Student: The target is a DUF6912 family protein from Gleimia hominis. Its sequence, possibly a single domain, is: MRVFLPITAQELQLSTPPQREYYAPKADATGAADQEIAEYEATMEACLASLELIRDRGDFTRRCVLAVDLPNQGPIQWSDVVAILIDDPHVSSLVNAACQAQTQDAADKAVAALYNHLPLWYDISERERLIYQVGADL

The starting design, a 75-residue minibinder, is: GRLIRFSVDPAESRLYRIFFVMHQFVRRRRRRGEDVDPDEALELLKERLRKHWPELKEYFTEDELFERAEEFIFR

Where is the site?

Tutor: On a mostly helical surface spanning target residues 36 to 55 and 98 to 118. Every structure and verdict on binding here is a prediction from a modelled interface, not a measurement. Each variant is compared with the parent, the best design so far, and mutations always refer to the binder.

Student: What does p.Tyr16Gly do, in helix 1?

Tutor: The starting design has no reliable placement, so Tyr16 has no known partners. The mutation is predicted to be neutral. The variant is just as unsettled, and the parent stays.

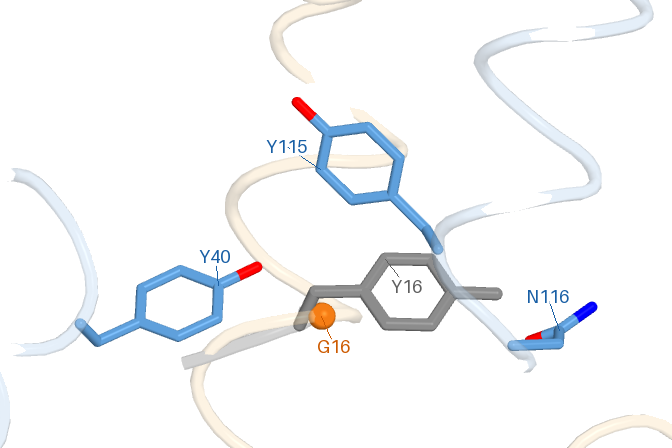
p.Tyr16Gly near target Tyr40, Tyr115 and Asn116, with the old side chain gray, the new one orange and target residues blue. Dashes in these pictures mark polar contacts in a single prediction; a bond that most other predictions lack is treated as absent in the text.

Student: And p.Ile4Pro/p.Glu12Phe, in the opening loop and helix 1?

Tutor: Neither old residue has defined contacts. This variant ranks higher and becomes the parent. Pro4 lies along target residues 102 to 104 and Ala107, its backbone hydrogen-bonding to Arg55, while Phe12 meets the target's Tyr115. A stiffer loop and a new hydrophobic contact may both help.

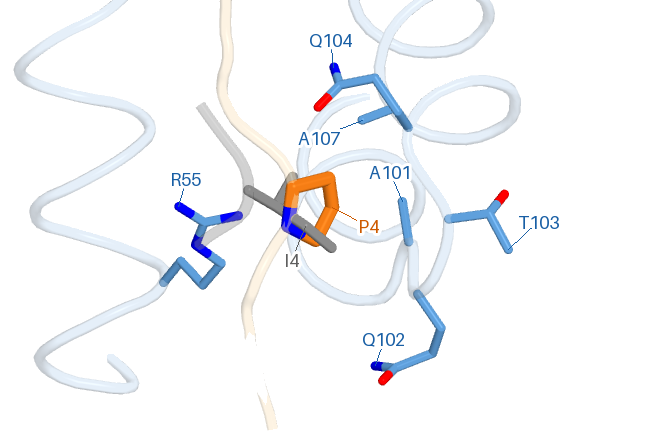
p.Ile4Pro beside target Arg55, Gln102, Gln104 and Ala107.

Student: What about p.Pro4Asn/p.Ser7Phe?

Tutor: Pro4 holds those loop contacts, while Ser7 only grazes target Leu48, Asp108, Val111 and Tyr115. The rank is about unchanged, so the parent stays. In a different pose, Asn4 merely brushes Arg55 and Phe7 rests on Asp108 and Val111, perhaps offsetting the loss.

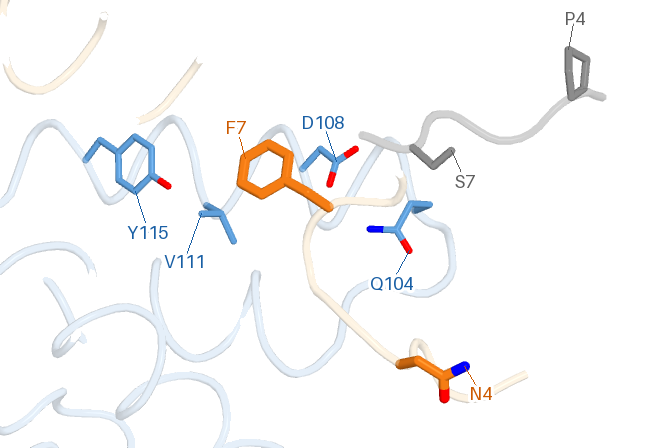
p.Pro4Asn/p.Ser7Phe near target Gln104, Asp108 and Val111, with the old binder laid onto the new pose.

Student: How does p.Phe6Gln/p.Asp9Trp fare in the same loop?

Tutor: Phe6 nestles among target Leu51, Glu52, Arg55, Ala98, Ala107 and Val111. Asp9 touches Tyr115 and hydrogen-bonds to it through the backbone. The modelled interface deteriorates, and no dependable pose remains. Polar glutamine probably suits that largely hydrophobic pocket poorly, though Trp9 may share the blame.

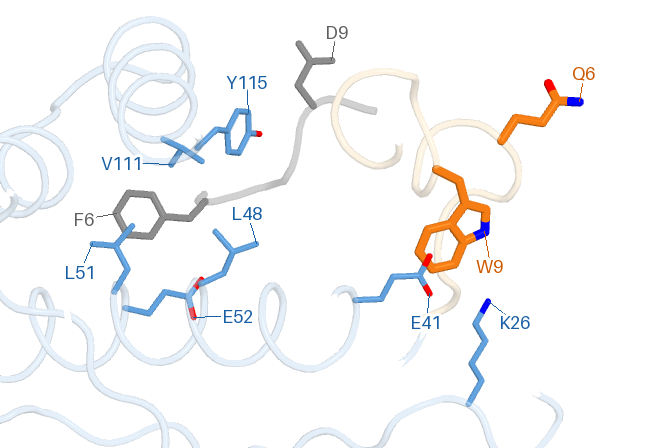
p.Phe6Gln/p.Asp9Trp laid onto the parent's pose, near target Leu51, Val111 and Tyr115.

Student: And p.Pro4Ile/p.Tyr16Arg?

Tutor: Pro4 lines the target loop, and Tyr16 lies against the target's Tyr115 and Asn116, hydrogen-bonding to the latter. The pair is predicted to be deleterious. The placement becomes uncertain, plausibly because two anchoring points change at once.

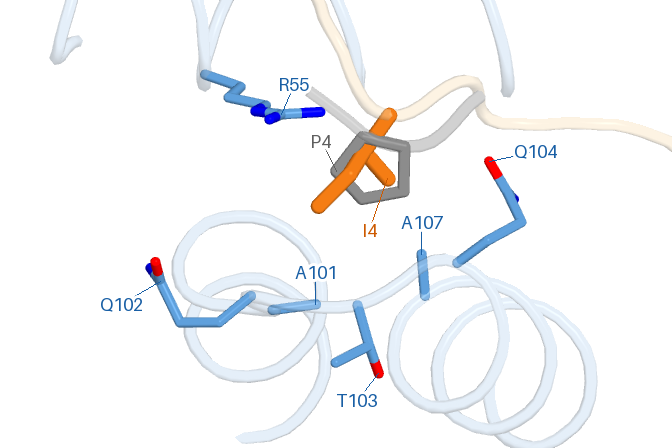
p.Pro4Ile beside target Arg55, Gln102, Gln104 and Ala107.

Student: What happens with p.Phe12Ile alone?

Tutor: Phe12 leans on target Tyr115. The variant ranks lower and has no trustworthy pose, suggesting that this parent depends on the aromatic ring.

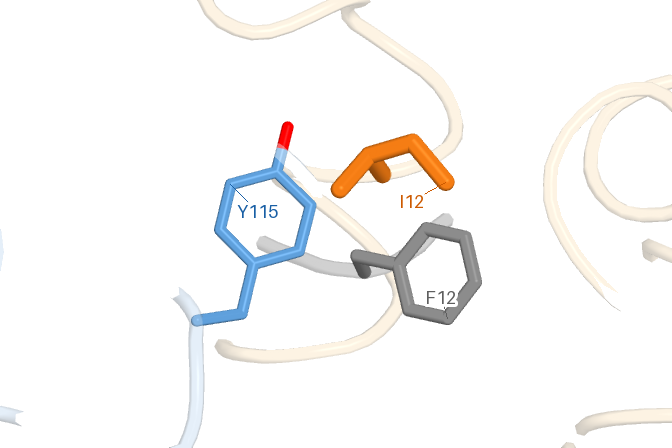
p.Phe12Ile beside target Tyr115.

Student: Next is p.Ser13Arg/p.Phe72Tyr, in helices 1 and 3.

Tutor: Ser13 skims target Tyr40, and Phe72 contacts Leu118. The modelled interface improves greatly, making this the parent. Arg13 forms a salt bridge with target Glu45, Tyr72 lies against Asn116, and binder Gln24 gains a hydrogen bond to Glu36, although Asp9 lets go of Tyr115. Charge pairing is a likely reason, but neither mutation is isolated.

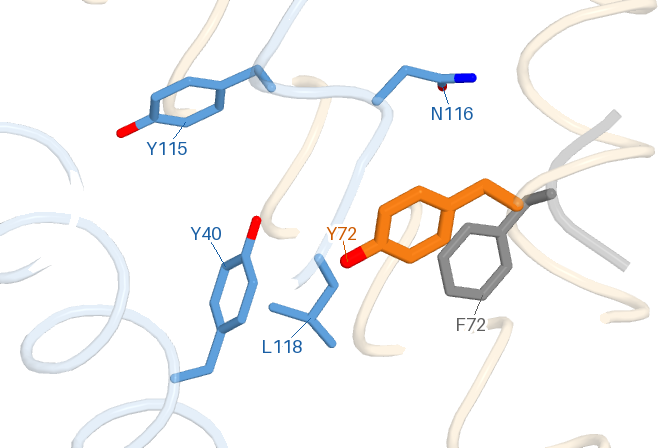
p.Phe72Tyr near target Tyr115, Asn116 and Leu118.

Student: What about p.Arg17Ser/p.Glu71Tyr?

Tutor: Arg17 touches target Ile37 and forms a salt bridge with Glu41, whereas Glu71 hardly reaches Asn116. This one ranks lower. The pose shifts, Ser17 meets Tyr40 and hydrogen-bonds to Glu41's backbone, and Tyr71 finds no lasting partner. Binder Arg14 takes over the salt bridge, but Phe20 and Gln24 lose Glu36, which may explain the drop.

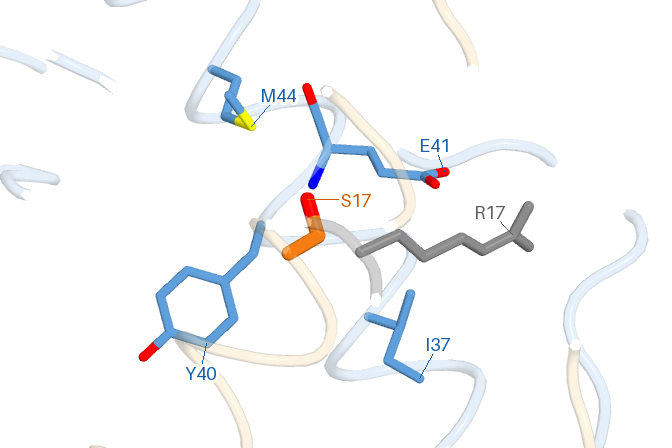
p.Arg17Ser near target Ile37, Tyr40 and Glu41.

Student: And p.Arg75Gln, at the C-terminus?

Tutor: Arg75 has only glancing contact with target residues 116 to 118. The mutation is predicted to be deleterious. Gln75 still grazes Asn116 and Asp9 regains its hydrogen bond, but Gln24 loses its bond to Glu36 and Tyr72 leaves Asn116. The cost seems indirect.

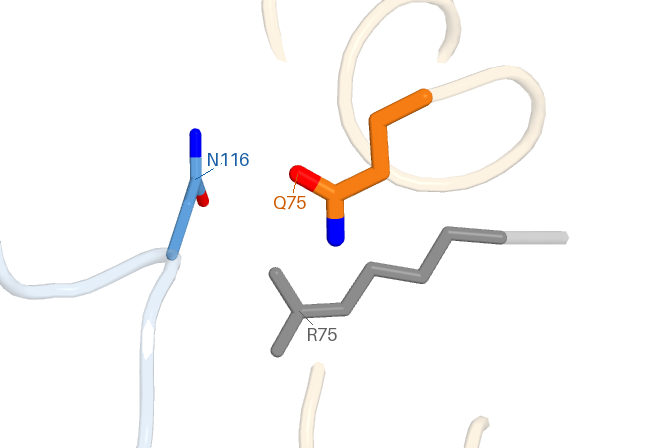
p.Arg75Gln near target Asn116, with the old binder laid onto the new pose.

Student: How about p.Phe12Met/p.Tyr16Phe?

Tutor: Phe12 now sits against target Ala112, and Tyr16 still engages Tyr115 and Asn116. The modelled interface deteriorates sharply, leaving no credible pose. Phenylalanine lacks tyrosine's hydrogen-bonding hydroxyl and methionine is flexible, but their effects can't be separated.

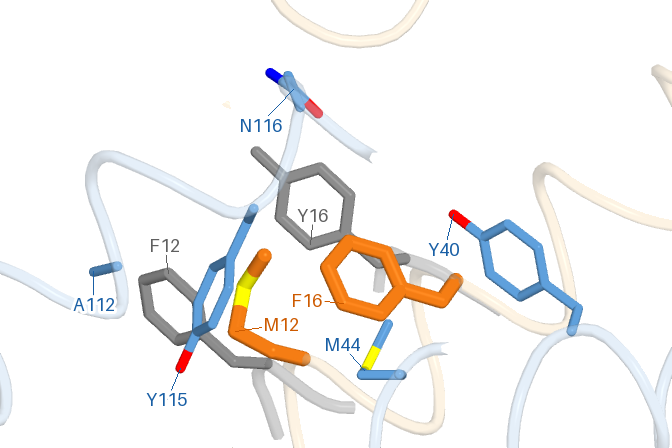
p.Phe12Met/p.Tyr16Phe near target Ala112, Tyr115 and Asn116.

Student: What does p.Phe12Ile do in the current parent?

Tutor: It replaces the ring that rests on target Ala112. This time the variant ranks higher and is carried forward. Ile12 keeps that contact, and binder Phe20 gains Leu118. With the helix now held by Arg13, a compact side chain may fit better, so the same mutation depends on its background.

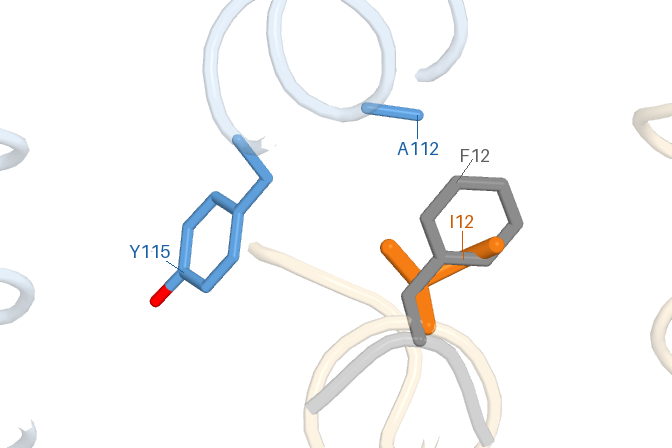
p.Phe12Ile beside target Ala112 and Tyr115.

Student: And p.Arg17His/p.Arg68Met?

Tutor: Arg17 contacts target Ile37 and pairs with Glu41, while Arg68, in helix 3, just brushes Asn116. The variant ranks far lower. His17 keeps Ile37 without the salt bridge, Met68 has no stable contact, and Tyr72 loses Asn116. Removing positive charge beside an acidic surface probably hurts.

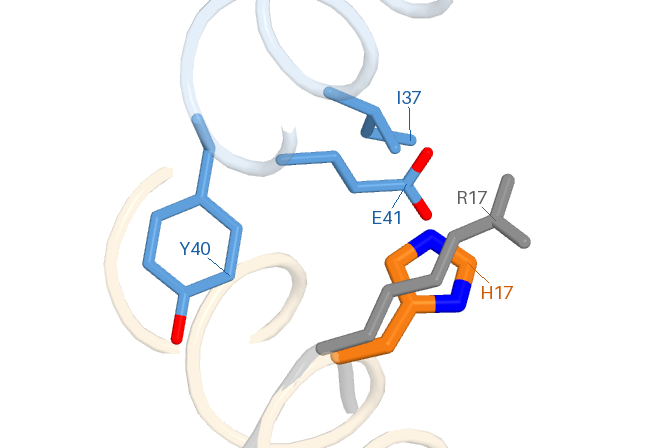
p.Arg17His near target Ile37, Tyr40 and Glu41.

Student: What about p.Leu3Pro/p.Tyr16Gly?

Tutor: Leu3 touches target Arg55, and Tyr16 holds Tyr115 and Asn116. The pair is predicted to be neutral, so the parent stays. Pro3 keeps Arg55, and Gly16's backbone hydrogen-bonds to Tyr40. Binder Phe6 and Val8 gain Leu48 and Ile12 gains Tyr115, perhaps compensating for the missing ring.

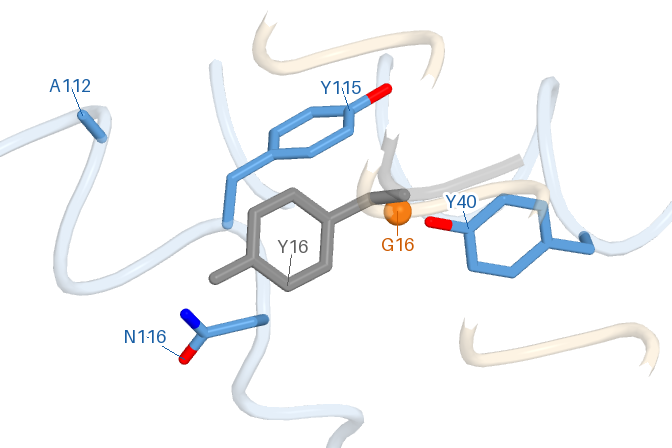
p.Tyr16Gly near target Tyr40, Tyr115 and Asn116.

Student: And p.Tyr16Thr/p.Arg75Leu?

Tutor: Tyr16 has those same partners, and Arg75 skims target Asn116 and Leu118. Here the modelled interface deteriorates markedly. Thr16 touches Tyr40 and Tyr115 with no hydrogen bond, Leu75 makes no steady contact, and Gln24 loses its bond to Glu36. Since the glycine variant holds its rank, losing the ring is unlikely to be the whole story.

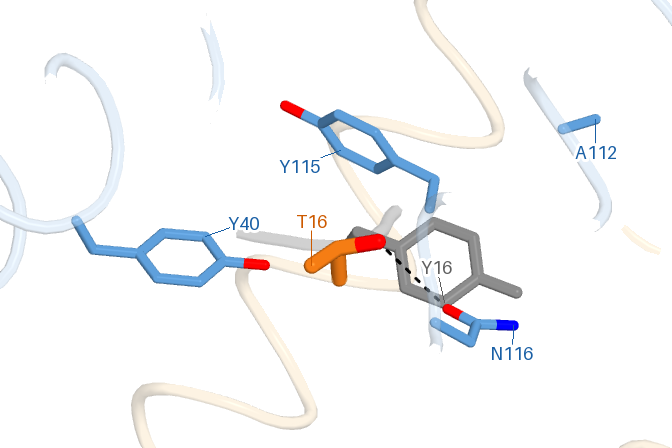
p.Tyr16Thr near target Tyr40, Tyr115 and Asn116.

Student: How does p.Phe6Trp/p.Val8Glu fare?

Tutor: Phe6 fills the pocket by target Leu51 and Val111, and its loop neighbour Val8 touches Tyr115. The prediction is strongly deleterious, with no settled pose. Tryptophan may be too bulky, or glutamate unwelcome on a hydrophobic patch near acidic residues.

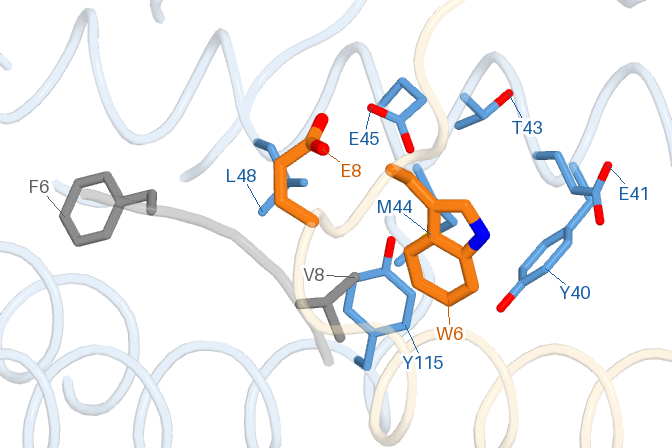
p.Phe6Trp/p.Val8Glu laid onto the parent's pose, near target Glu45, Leu48 and Tyr115.

Student: What about p.Tyr16Asn/p.Arg68Ala?

Tutor: Tyr16 engages target Tyr115 and Asn116, which Arg68 only grazes. This variant ranks much lower. Asn16 keeps both the Tyr115 contact and the hydrogen bond to Asn116, so that bond is evidently not enough. Ala68 has no persistent partner, Pro4 loses Ala101, and Gln24's bond to Glu36 breaks. The lost charge may also matter.

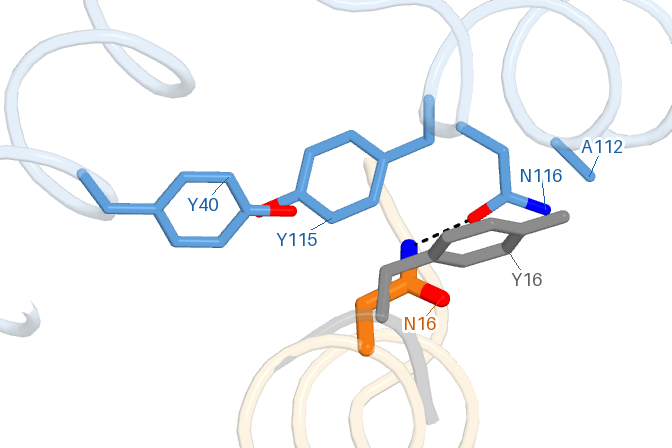
p.Tyr16Asn near target Tyr40, Tyr115 and Asn116.

Student: And p.Phe19Leu/p.His23Arg, in helix 1?

Tutor: Neither old residue consistently touches the target. The pair is predicted to be beneficial and becomes the parent. Leu19 stays out of contact and Arg23 just reaches target Leu118, while Val8 gains Val111 and Ile12 gains Tyr115. The binder may seat better, but the mutated residues' own contacts explain little.

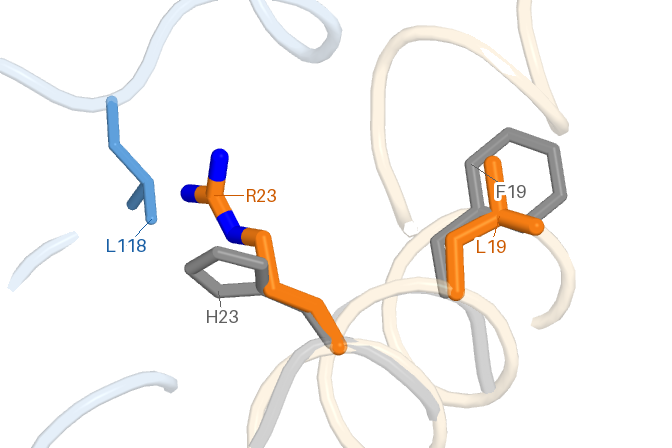
p.Phe19Leu/p.His23Arg near target Leu118.

Student: What does p.Pro4Tyr/p.Tyr16Met do?

Tutor: Pro4 fits against target residues 101 to 104 and Ala107 and bonds to Arg55, while Tyr16 holds Tyr115 and Asn116. The modelled interface deteriorates severely. Tyr4 keeps the backbone bond but loses both alanines, Met16 retains only Tyr115, and Phe20 leaves Leu118. Phe6's gains at Leu48 and Glu52 apparently cannot compensate.

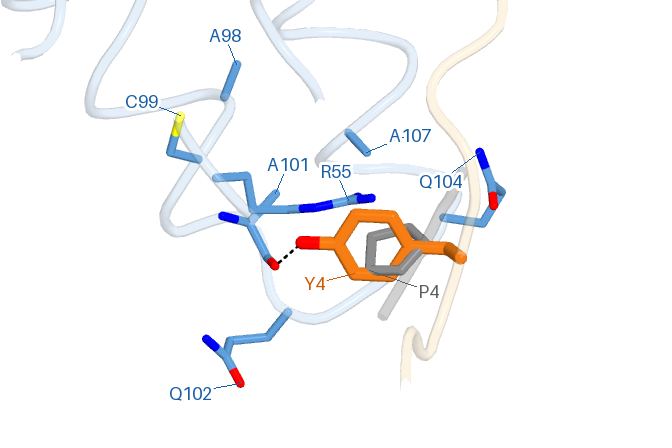
p.Pro4Tyr beside target Arg55, Ala101, Gln104 and Ala107.

Student: And p.Pro4Met/p.Phe20Ile?

Tutor: Pro4 sits as before, and Phe20 spans target Glu36, Tyr40 and Leu118. The variant ranks far lower. In a shifted pose, Met4 keeps the Arg55 bond but loses Ala101, Gln104 and Ala107, and Ile20 trades Leu118 for Ile37. Arg23 gains a salt bridge to Glu36, but Tyr16's bond to Asn116 breaks. Both new shapes may fit less snugly.

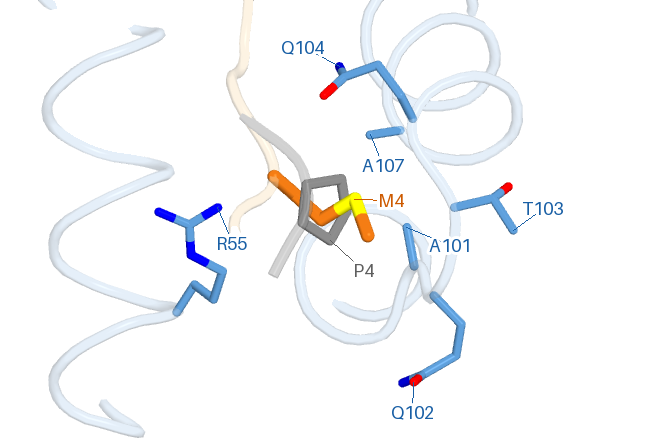
p.Pro4Met beside target Arg55, Ala101, Gln104 and Ala107.

Student: Which design is best overall?

Tutor: The one carrying p.Ile4Pro/p.Glu12Ile/p.Ser13Arg/p.Phe19Leu/p.His23Arg/p.Phe72Tyr. It ranks far higher than the start, and its interface is confidently predicted: GRLPRFSVDPAIRRLYRILFVMRQFVRRRRRRGEDVDPDEALELLKERLRKHWPELKEYFTEDELFERAEEYIFR

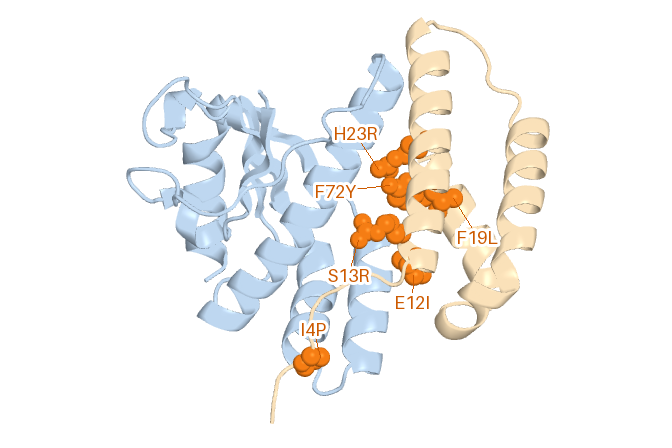
The final complex, with the target pale blue, the binder pale orange and side chains that differ from the start as orange spheres.

Student: So what does this target want from a binder?

Tutor: The predictions favor a loop with compact Pro4 against target Ala101 to Ala107, backbone hydrogen bonds to Arg55 and Gln104, and Phe6 in the pocket by Leu51 and Val111. Hydrophobic Val8 and Ile12 cover target Val111, Ala112 and Tyr115. Aromatic Tyr16 and Tyr72 meet Asn116, and Phe20 spans Tyr40 and Leu118, although one variant tolerates glycine at 16. The target's acidic helix suits positive and polar partners: Arg13 for Glu45, Arg17 for Glu41, and Gln24 and Arg28 for Glu36.

They disfavor long or bulky residues at binder position 4, replacing Phe6, an acid at 8, and removing arginines, even peripheral Arg68 and Arg75. Most of that evidence comes from paired mutations, so the verdict on any single residue is tentative.